The starting design was a nanobody of 114 residues, modelled with its CDR loops and part of its framework lying against the strands and loops of its target, a nicotinate-nucleotide adenylyltransferase from Flavobacteriaceae.

Target sequence: MKKSLICLALIGFINFSFSQIHQNNFDNYQLATVVINSPNYSYLQKVQDINTPVRVKKLENEVARYDIKTDPIYDLGFEENYKVIFEETKSKIVVTYDKHGSILTSFEKFEDVRLPKEVYASIANNYPGWAIVNDTYLVKYYQDKEKVHKIYKIEIAKDGTSKNLRINANGLLK

Starting nanobody: DVQLQESGGGLVQAGGSLRLSCAASGSILSLSNPGWWRQAPGKEREFVARIFEDGWTSLADSVKGRFTISIDSAENTLALQMNRLKPEDTAVYYCFAKRFGKYWGQGTQVTVSS

Modelled complex:
Amino acid sequence: MKKSLICLALIGFINFSFSQIHQNNFDNYQLATVVINSPNYSYLQKVQDINTPVRVKKLENEVARYDIKTDPIYDLGFEENYKVIFEETKSKIVVTYDKHGSILTSFEKFEDVRLPKEVYASIANNYPGWAIVNDTYLVKYYQDKEKVHKIYKIEIAKDGTSKNLRINANGLLK
Amino acid sequence: DVQLQESGGGLVQAGGSLRLSCAASGSILSLSNPGWWRQAPGKEREFVARIFEDGWTSLADSVKGRFTISIDSAENTLALQMNRLKPEDTAVYYCFAKRFGKYWGQGTQVTVSS
């Protein structure tokens, strides 16, 4: 029961009014708005915005709440930093945690996401008649940097010709 | 490793319809950017249609209003409904999808006679 108490303490620390694990689904509760005392709250604030798709938010929330101290590799005590890969069929996040569980870096790749409307508009205006073929959403997070790099890599095609574009969420071509 | 196999090609009169299907070795819903391409004799392979995970679709201008792309999750197939076919639609049609790498089917011939 001691290890279960440790988990309850961590959850209770995240939510001051929480005296034991409730069946609140923390996965669905918008961690950025509730998890104020999490060491990784600033990660969520930086990587998530109004355009962030649900599938992306879900995996980023798992990254933010992951407790490296419960991983068997942590018990070995050899590393300053721990690299963890979160991979699903269309989503991949490669994260580096420090020994305290803070996220140092995150490199994120999401295929087949719905594009922001500004991105659709930019393509329609600059490339009339071109179709969107492939899309990949990339995020690069560094704890020691103020700015998070977020980019859409988009393949467009017309009449047997294709082009690869890099566009941010505001529709600016890079 | 993803394997894709097309079916439903054939010979059809102009103005007719065909329905192509693409079977995947794994779940079609787990694939990224599932879609159709085509290659006519002497031409480069060209994009036809793709479907987003949320059901939104993107089609080449030449097929808009005539072709519809869909996923049949019960059959685990990607489908291309082709209506009001023209001789210019004559091509080998290829199923395409990604799972970080690119995967192509072997192709199915569509021939539209005038």
């Amino acid at each position: 029961m001691k290890k279960s108490l440790i988990c309850l303490a961590l959850i209770g620390f995240i939510n001051f009014s929480f005296s034991q694990i409730h069946q609140n689904n923390f996965d669905n509760y918008q961690l950025a708005t509730v998890v104020i005392n999490s060491p990784n709250y600033s990660y969520l604030q930086k990587v998530q915005d109004i355009n962030t798709p649900v599938r992306v938010k879900k995996l980023e929330n798992e990254v933010a709440r992951y407790d490296i101290k419960t991983d068997p590799i942590y018990d070995l005590g050899f590393e300053e930093n721990y690299k963890v890969i979160f991979e699903e069929t269309k989503s991949k996040i490669v994260v580096t945690y420090d020994k305290h569980g803070s996220i140092l870096t995150s490199f994120e790749k999401f295929e087949d996401v719905r594009l922001p409307k500004e991105v659709y508009a930019s393509i329609a205006n600059n490339y009339p008649g071109w179709a969107i073929v492939n899309d990949t959403y990339l995020v690069k997070y560094y704890q020691d940097k103020e700015k998070v790099h977020k980019i859409y890599k988009i393949e467009i095609a017309k009449d047997g010709t294709s082009k690869n574009l890099r566009i941010n969420a505001n529709g600016l071509l890079k | 490793d993803v394997q894709l196999q097309e079916s439903g090609g054939g010979l059809v009169q102009a103005g007719g319809s065909l329905r192509l299907s693409c079977a995947a070795s794994g779940s079609i819903l787990s694939l990224s950017n599932p879609g159709w391409w085509r290659q006519a004799p002497g031409k480069e392979r060209e994009f036809v249609a793709r479907i987003f995970e949320d059901g939104w679709t993107s089609l080449a201008d030449s097929v808009k209003g005539r072709f519809t792309i869909s996923i049949d999750s019960a059959e685990n197939t990607l489908a291309l409904q082709m209506n009001r076919l023209k001789p210019e639609d004559t091509a080998v049609y290829y199923c395409f999808a990604k799972r970080f790498g690119k995967y192509w089917g072997q192709g199915t011939q569509v021939t539209v006679s005038s």

Residues are numbered sequentially along each chain, not by an antibody scheme. All structures here were computed, and every verdict on binding came from a prediction rather than a measurement.

CDR1 lay along target T89, K90, E111 and N134. In CDR2, R50 formed salt bridges with target D112 and D135, E53 with target R55 and K90, and D54 with target R114, while W56 rested on target Y120. Framework residues W37 and F47 covered target V133, and K98 and F100 of CDR3 met target E111. Each variant was made from the best design so far, called the template, and compared with it.

Binding with S30E and S32Y, both in CDR1, was predicted to worsen greatly. In the template, S30 had rested against target T89, and S32 had hydrogen-bonded to target E111. The variant had no reliable pose, so its contacts were unknown. Tyrosine may have been too bulky for the serine's place, or glutamate unwelcome near the target's acidic residues, but the effects could not be separated.

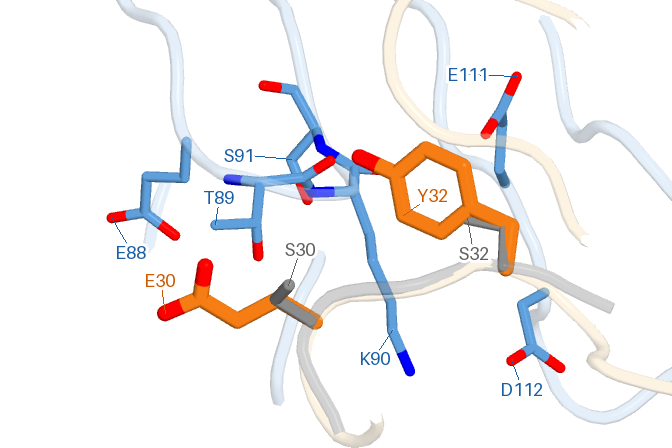
S30E and S32Y overlaid on the template's pose near target T89, K90 and E111, with old side chains gray, new ones orange and target residues blue. Here and below, any dashes link polar atoms that lie close in one sampled model; the description keeps to bonds found in a majority of the models.

The binder bearing R50K in CDR2 was predicted to engage the target far less tightly than the template did. Besides pairing with target D112 and D135, the arginine had lain against target V133 and hydrogen-bonded to its backbone. Lysine kept the charge but had less reach and fewer hydrogen-bond donors, which may have mattered in this template. No dependable pose emerged to confirm that.

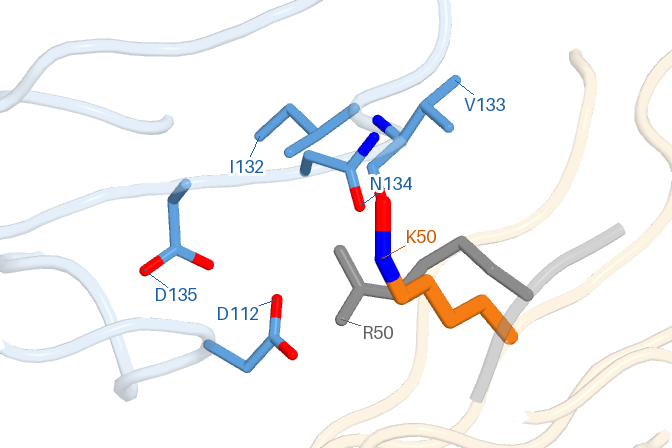
R50K beside target D112, V133 and D135.

For E53Q, also in CDR2, the model output was impaired binding to the target. The glutamate had formed salt bridges with target R55 and K90, and its backbone had hydrogen-bonded to target D112. The variant could not be placed with confidence. Because glutamine is almost the same size but neutral, the lost charge was the likely cause.

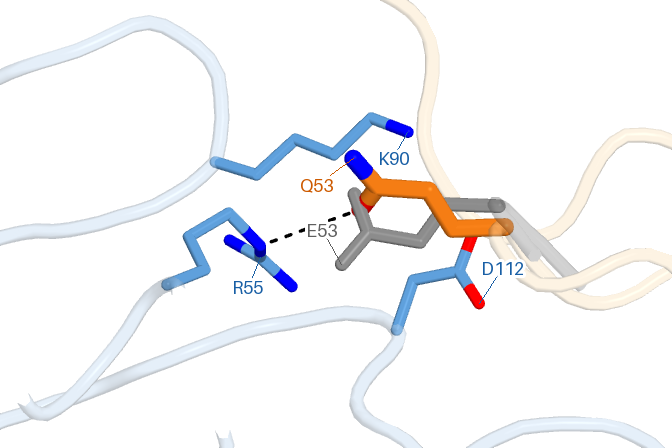
E53Q with target R55, K90 and D112.

With the template as the baseline, L59P at the end of CDR2 raised predicted affinity for the target. Leucine and proline alike only grazed target A131. Elsewhere, binder S32 settled against target K90 and binder D54 against target R114. The backbone hydrogen bond from binder E53 to target D112 was lost, as were the salt bridge from binder K98 to target E111 and the contact of binder F100 with target K109. These shifts did not clearly explain the gain, though proline may have stiffened the backbone in a useful shape. L59P was carried forward in the new template.

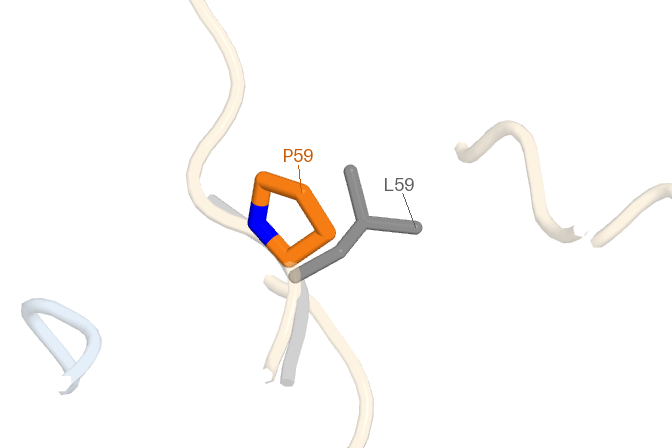
L59P, with no target residue close enough to be drawn.

N33H in CDR1 together with K98I in CDR3 greatly weakened predicted binding to the target. N33 had sat against target N134 and hydrogen-bonded to it, whereas K98 now made only glancing contact with target E111 and N134. The pair put a larger ring at one polar site and removed a positive charge near an acidic one. With no trustworthy pose, either could have been responsible.

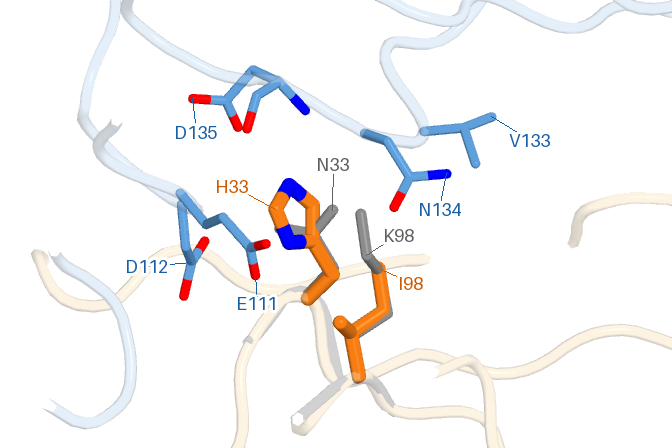
N33H and K98I overlaid on the template's pose near target E111, D112 and N134.

Binding with P34V in CDR1 was expected to worsen sharply. The proline had only brushed target D112, and the variant yielded no reliable pose, so the contacts did not account for the loss. Proline restricts the backbone, and it may have held the neighbouring S32 and N33 in position.

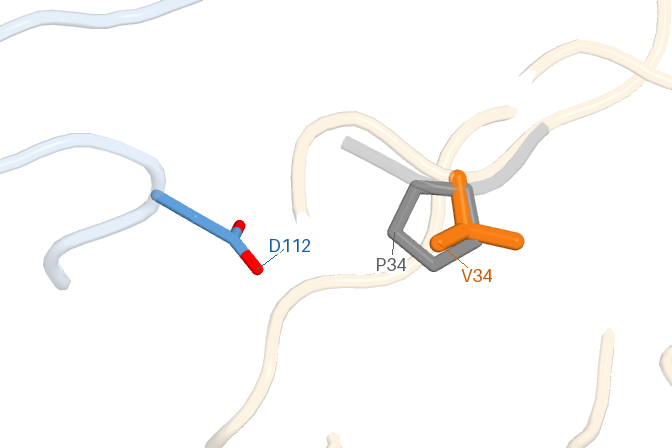
P34V overlaid on the template's pose beside target D112.

The binder bearing R50T in CDR2 and R99Q in CDR3 engaged the target far less tightly than the template in the prediction. R50 had paired with target D112 and D135 and lain along target I132 and V133, while R99 had leaned on target T89. The model could not settle on a pose. A short, neutral threonine could not have replaced the salt bridges, which made it a plausible cause, although it was never tested alone.

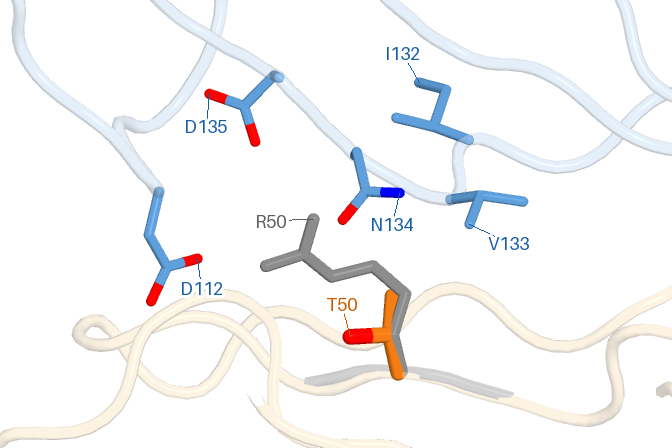
R50T overlaid on the template's pose near target D112, V133 and D135.

The model output for L31E in CDR1 was severely impaired binding. The leucine had been only at the fringe of target K90 and D112, and the glutamate variant had no credible pose. So light a contact explained little. The leucine may have supported the loop through hydrophobic packing that a charged side chain could not supply.

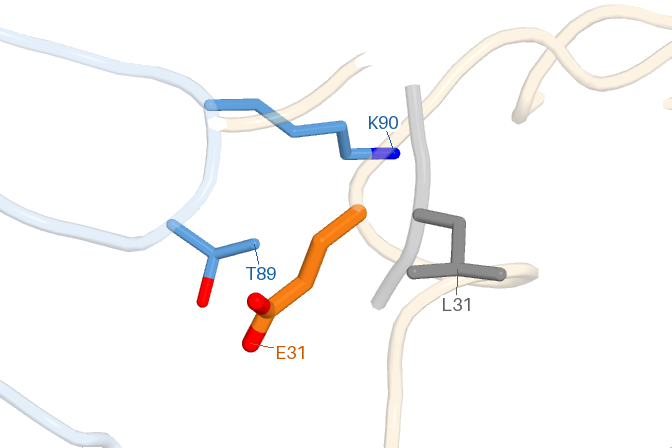
L31E overlaid on the template's pose near target T89 and K90.

Measured against the template's prediction, S32T in CDR1 lowered affinity for the target. The serine had nestled against target K90 and E111 and hydrogen-bonded to the latter. Threonine gave up those contacts and lay against target D112 instead. It still had a hydroxyl, so its added methyl group probably kept that hydroxyl from taking the same position.

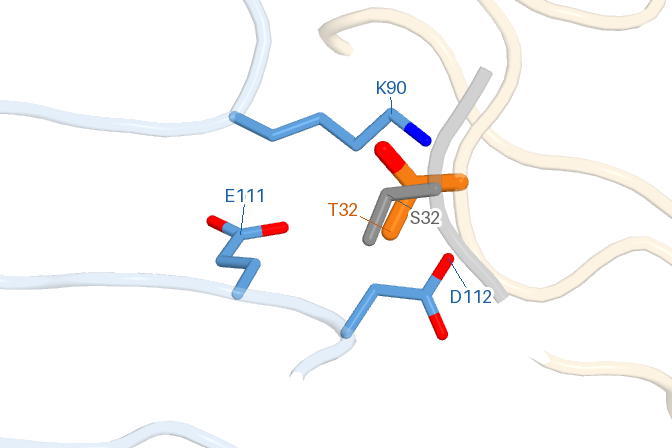
S32T among target K90, E111 and D112.

The CDR1 pair S32Y and N33K weakened modelled binding by a wide margin. These substitutions replaced the small side chains that had hydrogen-bonded to target E111 and N134 with much longer ones, and no convincing pose was found. The result fitted a lack of room at position 32, but the lysine's share remained unknown.

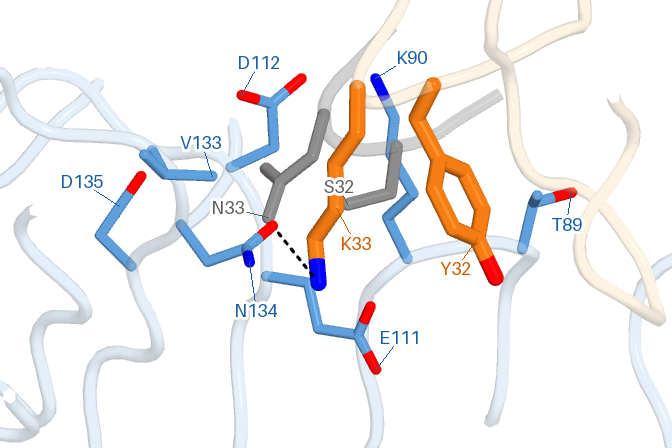
S32Y and N33K near target K90, E111, D112 and N134.

Binding with L31G was predicted to worsen greatly. The leucine had made little contact with target K90 and D112, and the variant could not be placed reliably. Glycine added neither charge nor bulk, yet fared poorly, as glutamate had. The loss of the leucine itself therefore seemed the common cause, perhaps through its effect on the shape of CDR1.

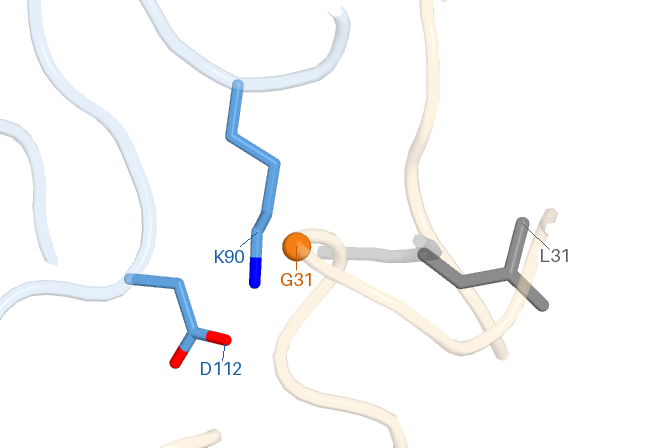
L31G overlaid on the template's pose near target K90 and D112.

The binder bearing S58V in CDR2 and R99Q in CDR3 was expected to engage the target less tightly than the template did. S58 had hydrogen-bonded to the backbone of target I132, while valine, lacking a hydroxyl, lay against target A131. Glutamine at 99 only skimmed target T89, where arginine had rested, and target E111. CDR1 gained backbone hydrogen bonds, from S30 to target T89 and from N33 to target D112, and S32 met target D112. However, binder N33 and R50 lost their hydrogen bonds to target N134 and V133 respectively, and binder D54 no longer lay against target R114. Losing the serine's bond to the strand was a reasonable explanation, but neither substitution was isolated.

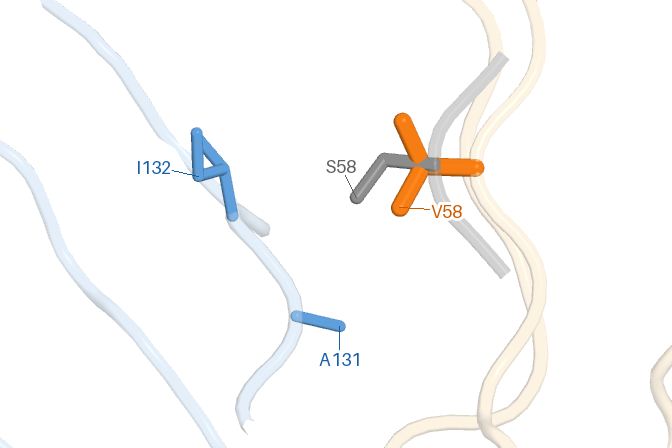
S58V beside target A131 and I132.

For R50K combined with R99G, the model output was improved binding to the target. Lysine kept the salt bridge to target D112 and the contact with target V133, but gave up target D135, I132 and the backbone hydrogen bond to V133. Glycine at 99 scarcely reached target T89. Binder N33 and F52 closed onto target D112, with N33 trading its hydrogen bond to target N134 for a backbone bond to D112, and binder D54 eased away from target R114. R50K alone had fared very poorly in the starting design, so its effect evidently depended on context. R99G, the inherited L59P or both may have let the loops settle differently around target D112. Both new substitutions were carried forward.

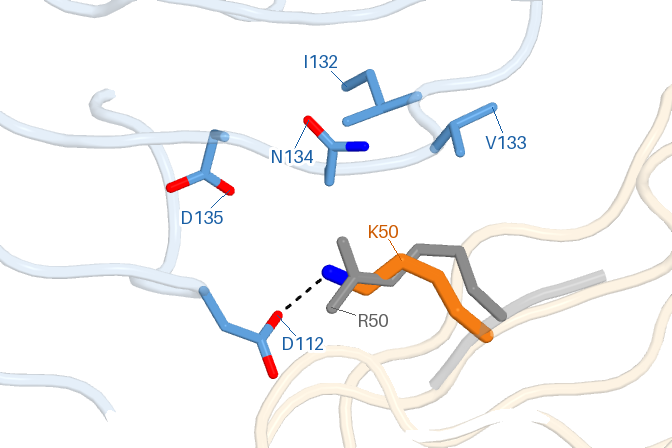
R50K with target D112, V133 and D135.

With this new template as the baseline, S32D steeply lowered predicted affinity. The serine had touched target K90 and hydrogen-bonded to target E111, and the variant had no dependable pose. Aspartate could not donate that bond and would have brought a negative charge close to target E111 and D112. Like the earlier changes here, it suggested a site suited to a small hydroxyl side chain.

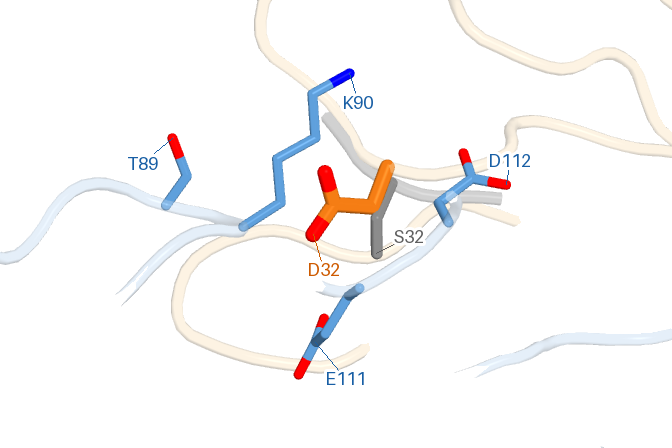
S32D overlaid on the template's pose near target K90, E111 and D112.

S30F in CDR1 greatly weakened predicted binding to the target. Phenylalanine, like serine, made only marginal contact with target T89 and K90, so the ring added no useful packing. Binder S32 lost its contact with target K90, while binder D54 again lay against target R114. These small shifts did not explain so large a drop.

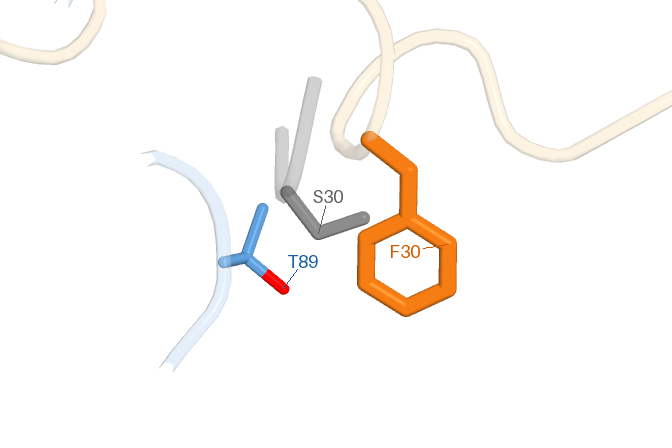
S30F beside target T89.

The best design overall carried R50K, L59P and R99G. It was predicted to bind far better than the starting design, and its interface was modelled with confidence.

Final nanobody: DVQLQESGGGLVQAGGSLRLSCAASGSILSLSNPGWWRQAPGKEREFVAKIFEDGWTSPADSVKGRFTISIDSAENTLALQMNRLKPEDTAVYYCFAKGFGKYWGQGTQVTVSS

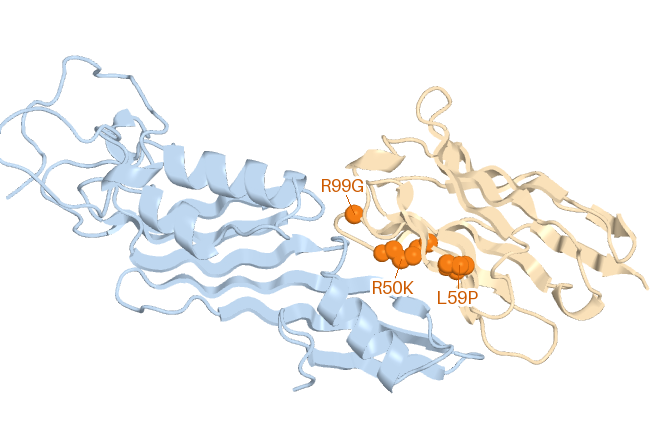
The whole final complex, with the target pale blue, the binder pale orange and the side chains that differ from the start as orange spheres.

Overall, the predictions favored a binder that matched the target's neighbouring acidic and basic patches. They favored serine at binder position 32 for target E111, a long positive side chain at 50 for target D112, and glutamate at 53 for target R55 and K90. Lysine served at 50 only alongside P59 and G99. The best design also kept N33 against target D112 and N134, S58 bonded to the backbone of target I132, and K98 paired with target E111, though these were changed only in pairs. Its aromatic residues covered target A131 and V133 (W37 and F47 between them), D112 to R114 (F52) and Y120 (W56), and its D54 paired with target R114, but none of these was varied.

The predictions argued against a larger or acidic side chain at binder position 32, a neutral one at 53, and an aromatic ring at 30. They also favored keeping L31 and P34 and adopting P59, residues that hardly touched the target but may have shaped the loops that did.